Interviewer: A tryptophan, the second of an adjacent pair in a loop near the acidic tail, stands out at this site on the DUF2442 domain-containing protein from Rubrivirga sp.

The target's sequence is: MPGTTAPAPALPDGDRTAPTEPEPVSAFVNASVLTVSLSDGRIVIAPLDWYPRLAYGTDEERAAVHLTWGGLHWHDLDVDISVRGLLDGRRSVETAESLAAWGALVDRRRAQLAAGEEPEPFAPHLPLPDWWDEDDEEE

The starting minibinder, 69 residues long, is: SYIMMFDYHFRLYWKFTKKKNPSKEQRQKFIKMQEDFINELKDKGVELSPIYQEKLQMMKDYLEELKKQ

A model of the two together, with the target as the first chain:
């Protein structure tokens, strides 16, 4: 059947599609837990300390969650939590070194926002090009 | 992934806009690096979300401005 999820020309009893991953419907974060309601009626509650980046966030930063297909995203904390990860009970496995580098970037972003400046974007910590600092004066 | 490399190049763009008096050589190398990446995205047919399309346009606009110097 082109372009439809409606009943195929299958037998009357055979209109069940394979399960799809449910979508997030709502999400709430407080100091103790992340609570996510899913489109299939399940509610998943996870300890906040499973997600050190969320724990580092302010109340405002944690509340600024964006619901995406398949997960949750916090723009100001650069956190992505998938529905599959929630259902599988996955925790952050980020190293202390990586978390510290991320936290320093968050601190700089907060200062830039408070100063009315464009905040430094999140990005992987890859080396700058070799020529980047030639004749450059860092501020 | 192309998203990870996009975020890397976008941060380099952001950082370059903050440079104080980049040399002619730094500008030329930056332009080449950014254009090579943009051309790779086009050659590979990478589809970008509207947010990434906006960021790409910001990068392109800056490159055109930089070439005028």
């Amino acid at each position: 059947m082109p372009g439809t999820t409606a009943p195929a020309p299958a037998l009357p009893d055979g209109d069940r599609t394979a399960p799809t991953e449910p979508e997030p419907v709502s999400a709430f974060v407080n100091a103790s837990v992340l609570t996510v309601s899913l489109s299939d009626g399940r509610i998943v509650i996870a300890p906040l300390d499973w997600y050190p980046r969320l724990a580092y966030g302010t109340d405002e930063e944690r509340a600024a969650v964006h619901l995406t297909w398949g997960g949750l995203h916090w723009h100001d904390l650069d956190v992505d939590i998938s529905v599959r990860g929630l259902l599988d009970g996955r925790r952050s496995v980020e190293t202390a070194e990586s978390l510290a580098a991320w936290g320093a970037l968050v601190d700089r972003r907060r200062a830039q926002l408070a100063a009315g400046e464009e905040p430094e974007p999140f990005a992987p910590h890859l080396p700058l090009p070799d020529w980047w600092d030639e004749d450059d004066e860092e501020e | 992934s192309y998203i990870m490399m996009f975020d890397y190049h976008f941060r380099l763009y952001w950082k370059f806009t903050k440079k104080k008096n980049p040399s002619k050589e730094q500008r030329q190398k930056f332009i080449k690096m950014q254009e090579d990446f943009i051309n790779e995205l086009k050659d590979k047919g990478v589809e970008l979300s509207p947010i990434y399309q906006e960021k790409l346009q910001m990068m392109k606009d800056y490159l055109e401005e930089l070439k005028k110097q």

How do they meet?

Designer: Every structure and outcome here is computed, and none is measured. That tryptophan, target W132, lies against binder L12, K15 and F16 in helix 1 and K19 in the following loop. Binder helix 2 covers target W131.

Interviewer: What does K18R do in helix 1, where the lysine only grazes target E118?

Designer: The variant ties with the starting design in silico, so it is set aside. The arginine rests on target H66 and the binder shifts, trading contacts around target P121 for others without a net predicted gain.

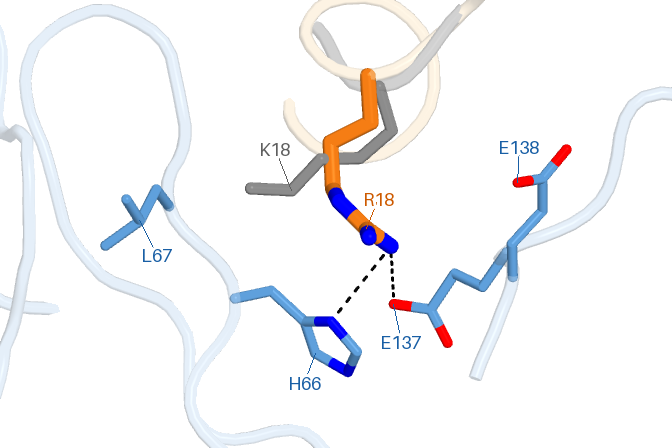
K18R, with the old binder laid onto the new pose, shows the old side chain in gray, the new in orange, and target H66, L67, E137 and E138 in blue. Each close-up shows one of several predicted models, with close polar atoms joined by dashes; the text follows the consensus of the predictions, so the two can differ.

Interviewer: And D7K with E65H? Binder D7 in helix 1 touches target A123, while E65 in helix 3 has no steady partner.

Designer: Together they outperform the start in silico, giving us the current lead. The pose shifts, K7 adds a hydrogen bond to the backbone of target F122, and H65 packs against and hydrogen-bonds to target W69. Shedding negative charge may also suit this acidic target, but neither change can be credited alone.

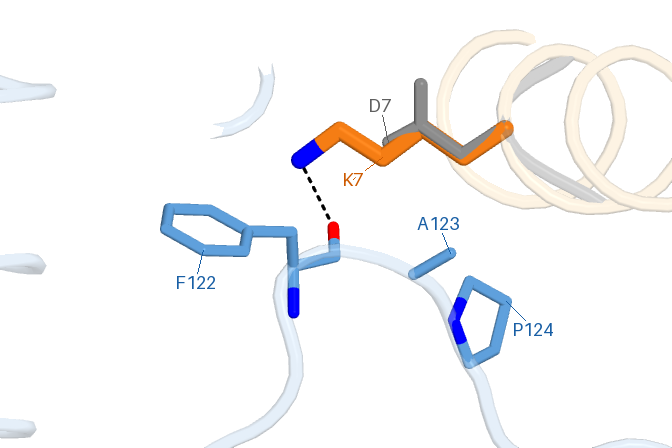
D7K is shown by target F122, A123 and P124, with the old binder laid onto the new pose.

Interviewer: Binder E25 in helix 2 makes no lasting contact. What about E25S?

Designer: It performs about as well as the current lead and is not kept. The serine only brushes target D136, suggesting a peripheral position.

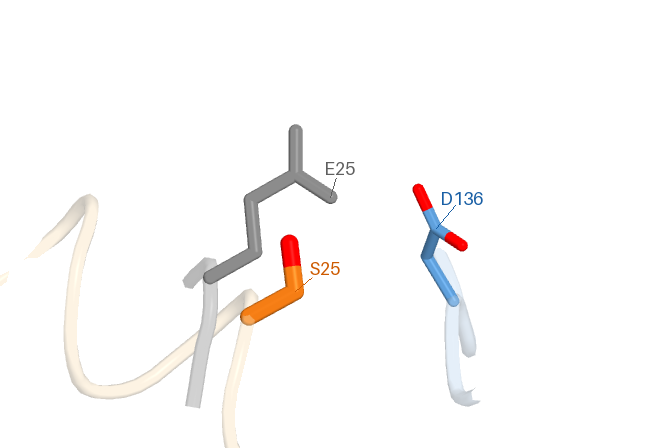
E25S is shown beside target D136.

Interviewer: K55F replaces a helix 3 lysine that forms a salt bridge with target D80. How does it fare?

Designer: It underperforms in silico by a wide margin, so K55 stays. The ring lies against target D80, but the pose shifts and helix 1 loses contacts with target H66, T68 and L126. A hydrophobic ring is probably a poor substitute for a positive charge beside that carboxylate.

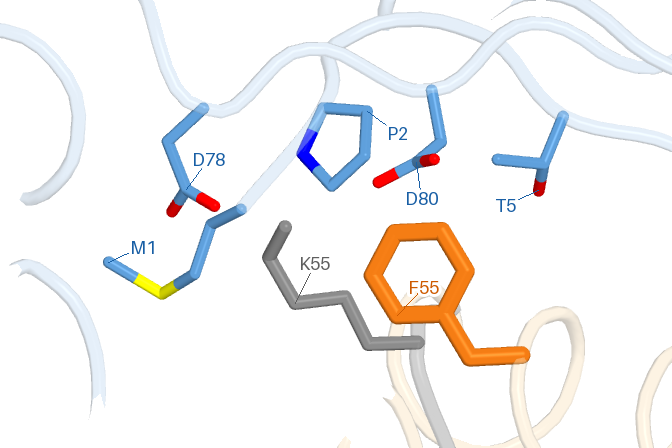
K55F is shown with target residues including D78 and D80.

Interviewer: Next door, binder E54 just skims target R91 and V93. What comes of E54F?

Designer: This variant falls far below the current lead in silico and is dropped. The phenylalanine settles on target S82 and R90, while binder R11 loses its bond to the backbone of target L126. A bulky ring may fit this polar patch poorly, though the contacts hardly explain so large a loss.

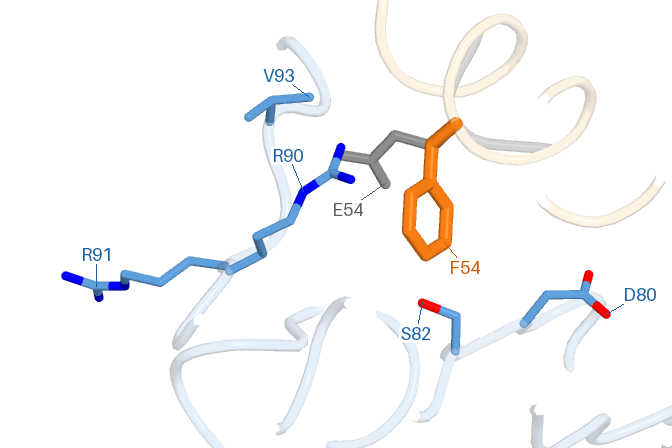
E54F is shown among target S82, R90, R91 and V93.

Interviewer: What about R11F in helix 1, replacing the arginine that bonds to target L126?

Designer: The prediction is about level, and R11 stays. The ring makes only glancing contact with target A123 and L128, and binder K7 loses its bond to target F122. Apparently neither backbone bond is essential.

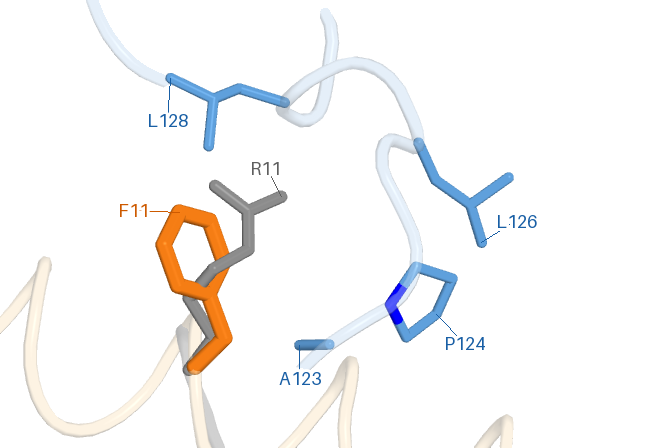
R11F is shown near target A123, P124, L126 and L128.

Interviewer: Y8F comes paired with M58E. Binder Y8 in helix 1 rests on target L126 and bonds to the P127 backbone, while binder M58 in helix 3 lies on target D80 and S82. What happens?

Designer: The pair heavily underperforms in silico and is discarded. F8 packs against target P124 and L126 but lacks the bonding hydroxyl. E58 bonds to target T68 and the G71 backbone, possibly pushed from D80 by like charge. Either change could be responsible.

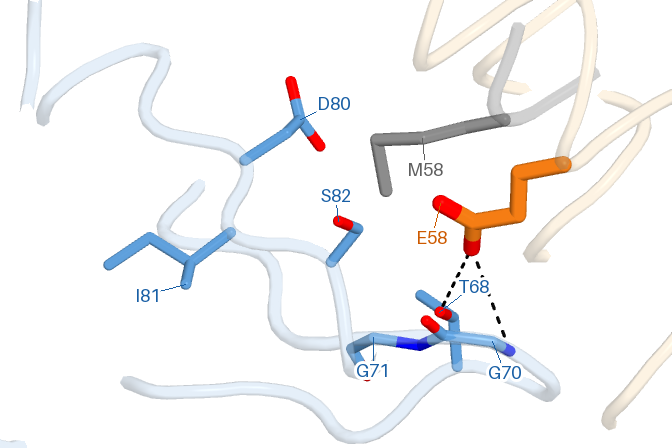
M58E is shown with target T68, G70, G71, D80 and S82.

Interviewer: Binder F10 in helix 1 now sits against target D80. How does F10H compare?

Designer: It outperforms the current lead in silico and takes its place. The histidine hydrogen-bonds to target D80. It keeps a flat ring while giving the carboxylate a polar partner, which probably explains the gain.

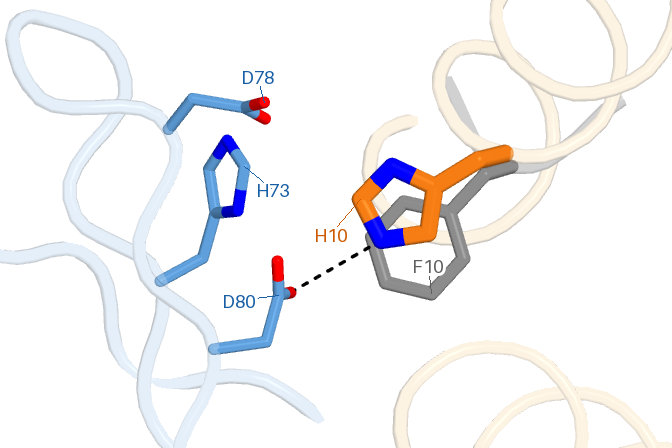
F10H is shown beside target H73, D78 and D80.

Interviewer: And K18Q, with that helix 1 lysine now touching target E138?

Designer: In silico this variant outperforms the current lead, so the change is carried forward. The glutamine lies on target H66 and hydrogen-bonds to the L67 backbone. Arginine also reaches H66 without a gain, in an earlier design, so the shorter neutral amide may fit this loop better.

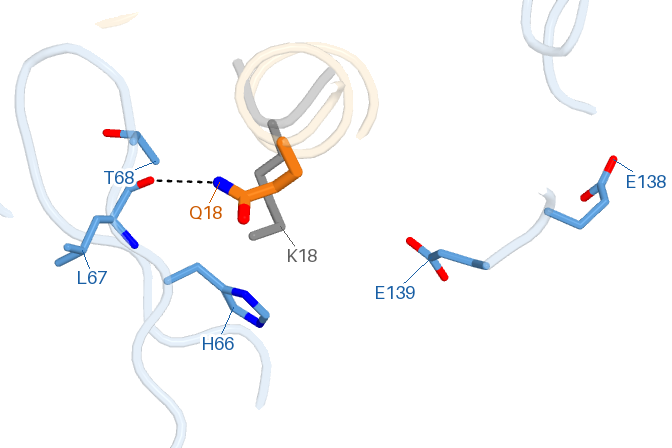
K18Q is shown with target H66, L67, T68 and E138.

Interviewer: What does Y8W do? The tyrosine touches target P124 and L126 and bonds to the P127 backbone.

Designer: It comes out even, and Y8 stays. Tryptophan keeps the packing without the bond, suggesting that packing matters more. That casts suspicion on M58E in the earlier pair, without isolating it.

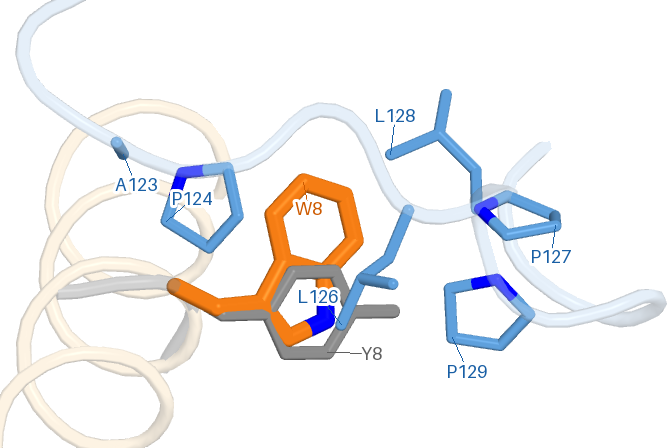
Y8W is shown against target P124, L126, P127 and P129.

Interviewer: Consider K15E with S23G. Binder K15 in helix 1 leans on target W132, and S23, in a binder loop, has no regular contact.

Designer: The variant matches the current lead in silico, and neither change is kept. E15 still leans on target W132, and G23 stays free. The side chain's carbon stem may count for more than its charge at position 15.

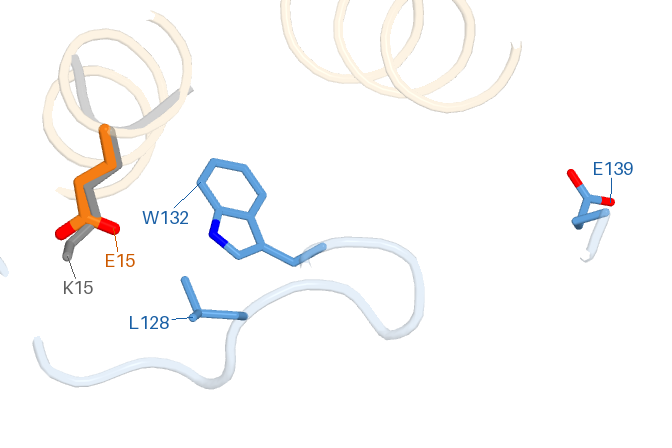
K15E is shown near target L128, W132 and E139.

Interviewer: Binder W14 in helix 1 touches target H66, H73 and H75, with a hydrogen bond to H73. What about W14V?

Designer: It makes little predicted difference, so W14 remains. Valine retains only the packing on target H73, so a small hydrophobic contact seems sufficient.

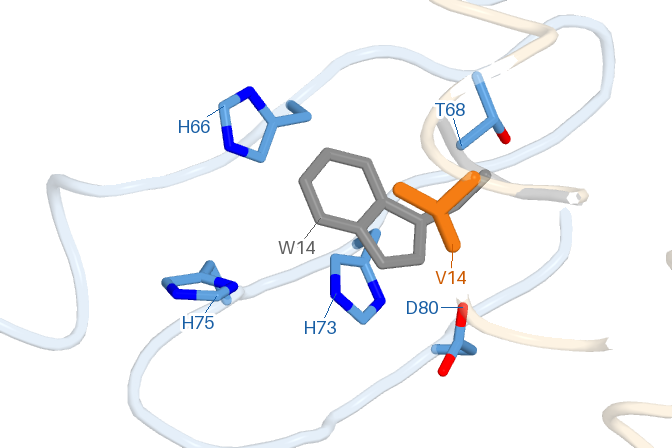
W14V is shown among target H66, H73 and H75.

Interviewer: And K55R? The lysine now forms salt bridges with target D78 and D80 and bonds to the D78 backbone, close to target R53.

Designer: The two are on a par in silico, and lysine stays. Arginine reproduces those interactions. Set beside the phenylalanine result, this points to positive charge as the requirement.

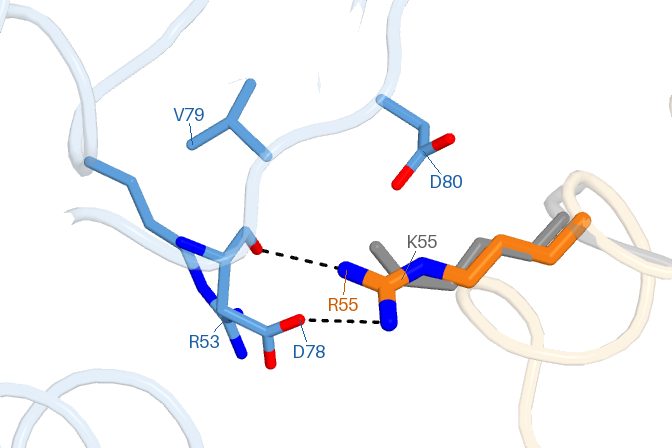
K55R is shown with target R53, D78, V79 and D80.

Interviewer: How does W14Q fare, replacing the tryptophan against those target histidines?

Designer: It underperforms sharply in silico and is rejected. The glutamine bonds to target H73 and D80, while binder H10 loses its bond to D80 and binder Q18 its bond to target L67. Since valine is tolerated, lost bulk is an unlikely cause. The amide may instead compete with H10.

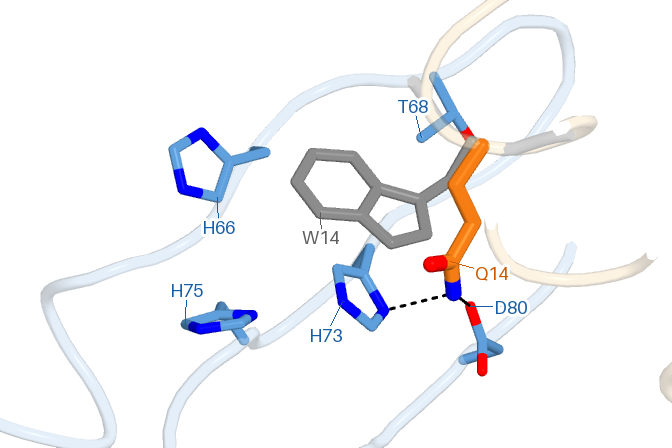
W14Q is shown with target H66, H73, H75 and D80.

Interviewer: Binder Y62 in helix 3 lies against target W69. What follows from Y62Q?

Designer: The variant greatly underperforms the current lead in silico, so Y62 stays. Glutamine leaves target W69 to bond with T68 and touch G71, and binder W14 and Q18 lose their bonds to target H73 and L67. Ring-to-ring packing probably helps seat the binder.

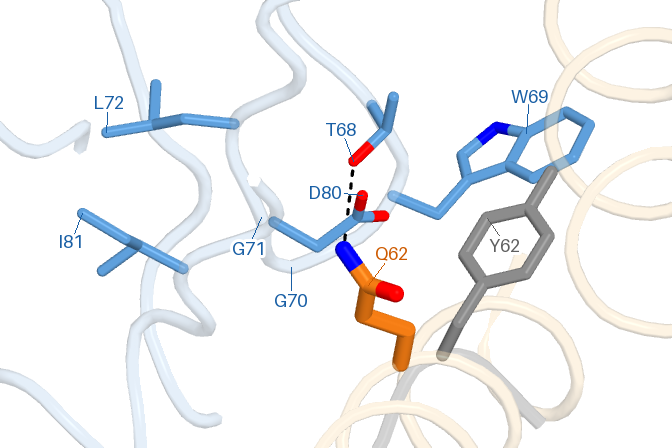
Y62Q is shown by target T68, W69 and G71, with the old binder laid onto the new pose.

Interviewer: What about K7M with E54L? Binder K7 touches target A123, and binder E54 scarcely reaches target R90.

Designer: It is a draw in silico, and neither is adopted. M7 rests on target F122 and A123, while L54 only grazes target D80 and S82. Neither original charge looks essential, which suggests that the trouble with E54F is the ring.

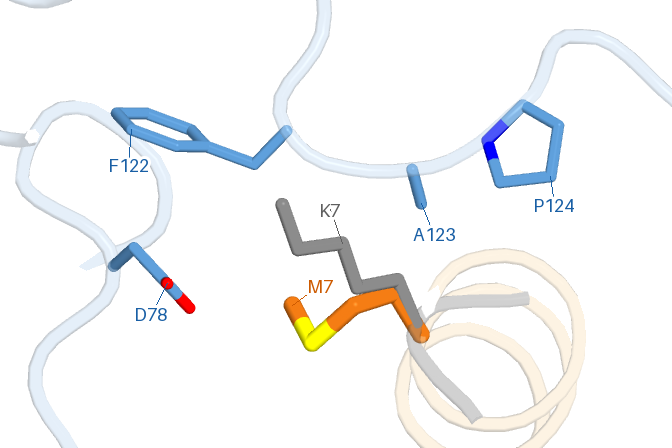
K7M is shown near target D78, F122, A123 and P124.

Interviewer: And E25G with D61A? Binder E25 sits near the like-charged target E134, and binder D61 in helix 3 forms a salt bridge with target R84.

Designer: The variant runs level with the current lead, which stays. G25 has no steady contact, and A61 brushes target W69 and G70. Relieved repulsion might offset the lost bridge, or both may matter little. Binder Q18 also loses its backbone bond, so that bond may not fully explain the benefit of glutamine.

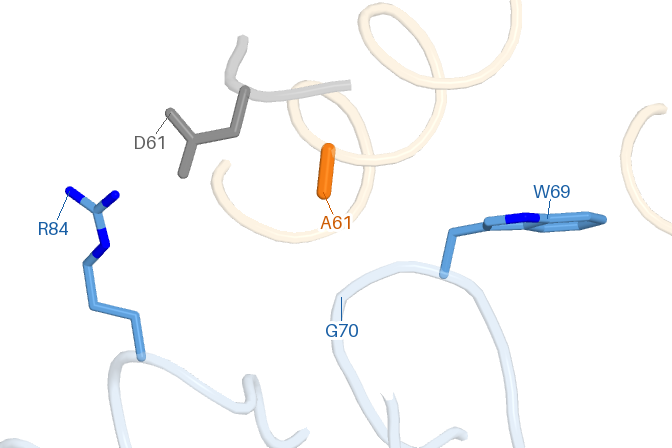
D61A is shown with target W69, G70 and R84.

Interviewer: What does S23H do, where the binder's loop serine has no steady partner?

Designer: It leaves the prediction essentially unchanged and is not kept. The histidine reaches target D135, a contact that apparently adds little.

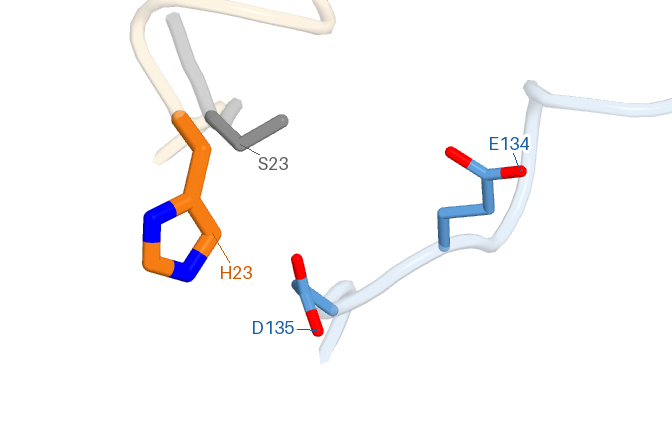
S23H is shown beside target E134 and D135.

Interviewer: Which design comes out best overall?

Designer: The one carrying D7K, F10H, K18Q and E65H. It far outperforms the start in silico, and its interface is predicted with confidence.

Its sequence is: SYIMMFKYHHRLYWKFTQKKNPSKEQRQKFIKMQEDFINELKDKGVELSPIYQEKLQMMKDYLEHLKKQ

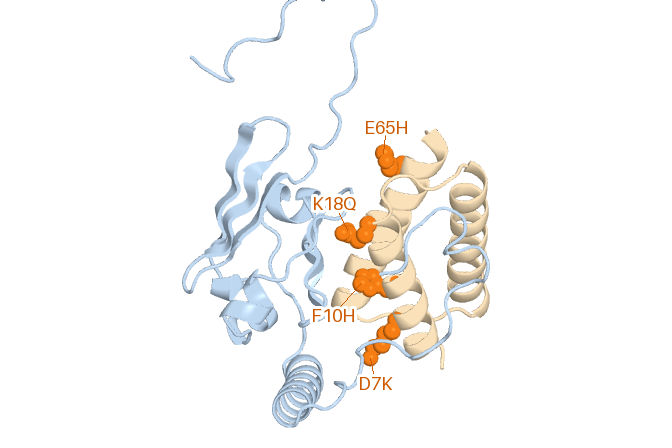
The whole final complex shows the target in pale blue, the binder in pale orange, and side chains that differ from the start as orange spheres.

Interviewer: So what does this target want from a binder?

Designer: The predictions favor polar partners for the acidic strand holding target D78 and D80: histidine at binder position 10, and lysine or arginine at 55. They favor an aromatic ring at binder position 62 against target W69, and glutamine at 18 beside target H66 and L67. Binder K7 and H65 help as a pair, with their shares unresolved.

Hydrophobic packing completes the modelled interface, with a ring at binder position 8, tryptophan or valine at 14, and probably methionine at 58. Binder L12, F16 and F30 cover target W131 and W132, though no variant tests them. Binder positions 11, 15, 23 and 25 appear tolerant.

The predictions argue against phenylalanine at binder positions 54 or 55, glutamine at 14 or 62 and, less certainly, an acid at 58. A new hydrogen bond seems a poor trade when it displaces the contacts around target D80 or W69.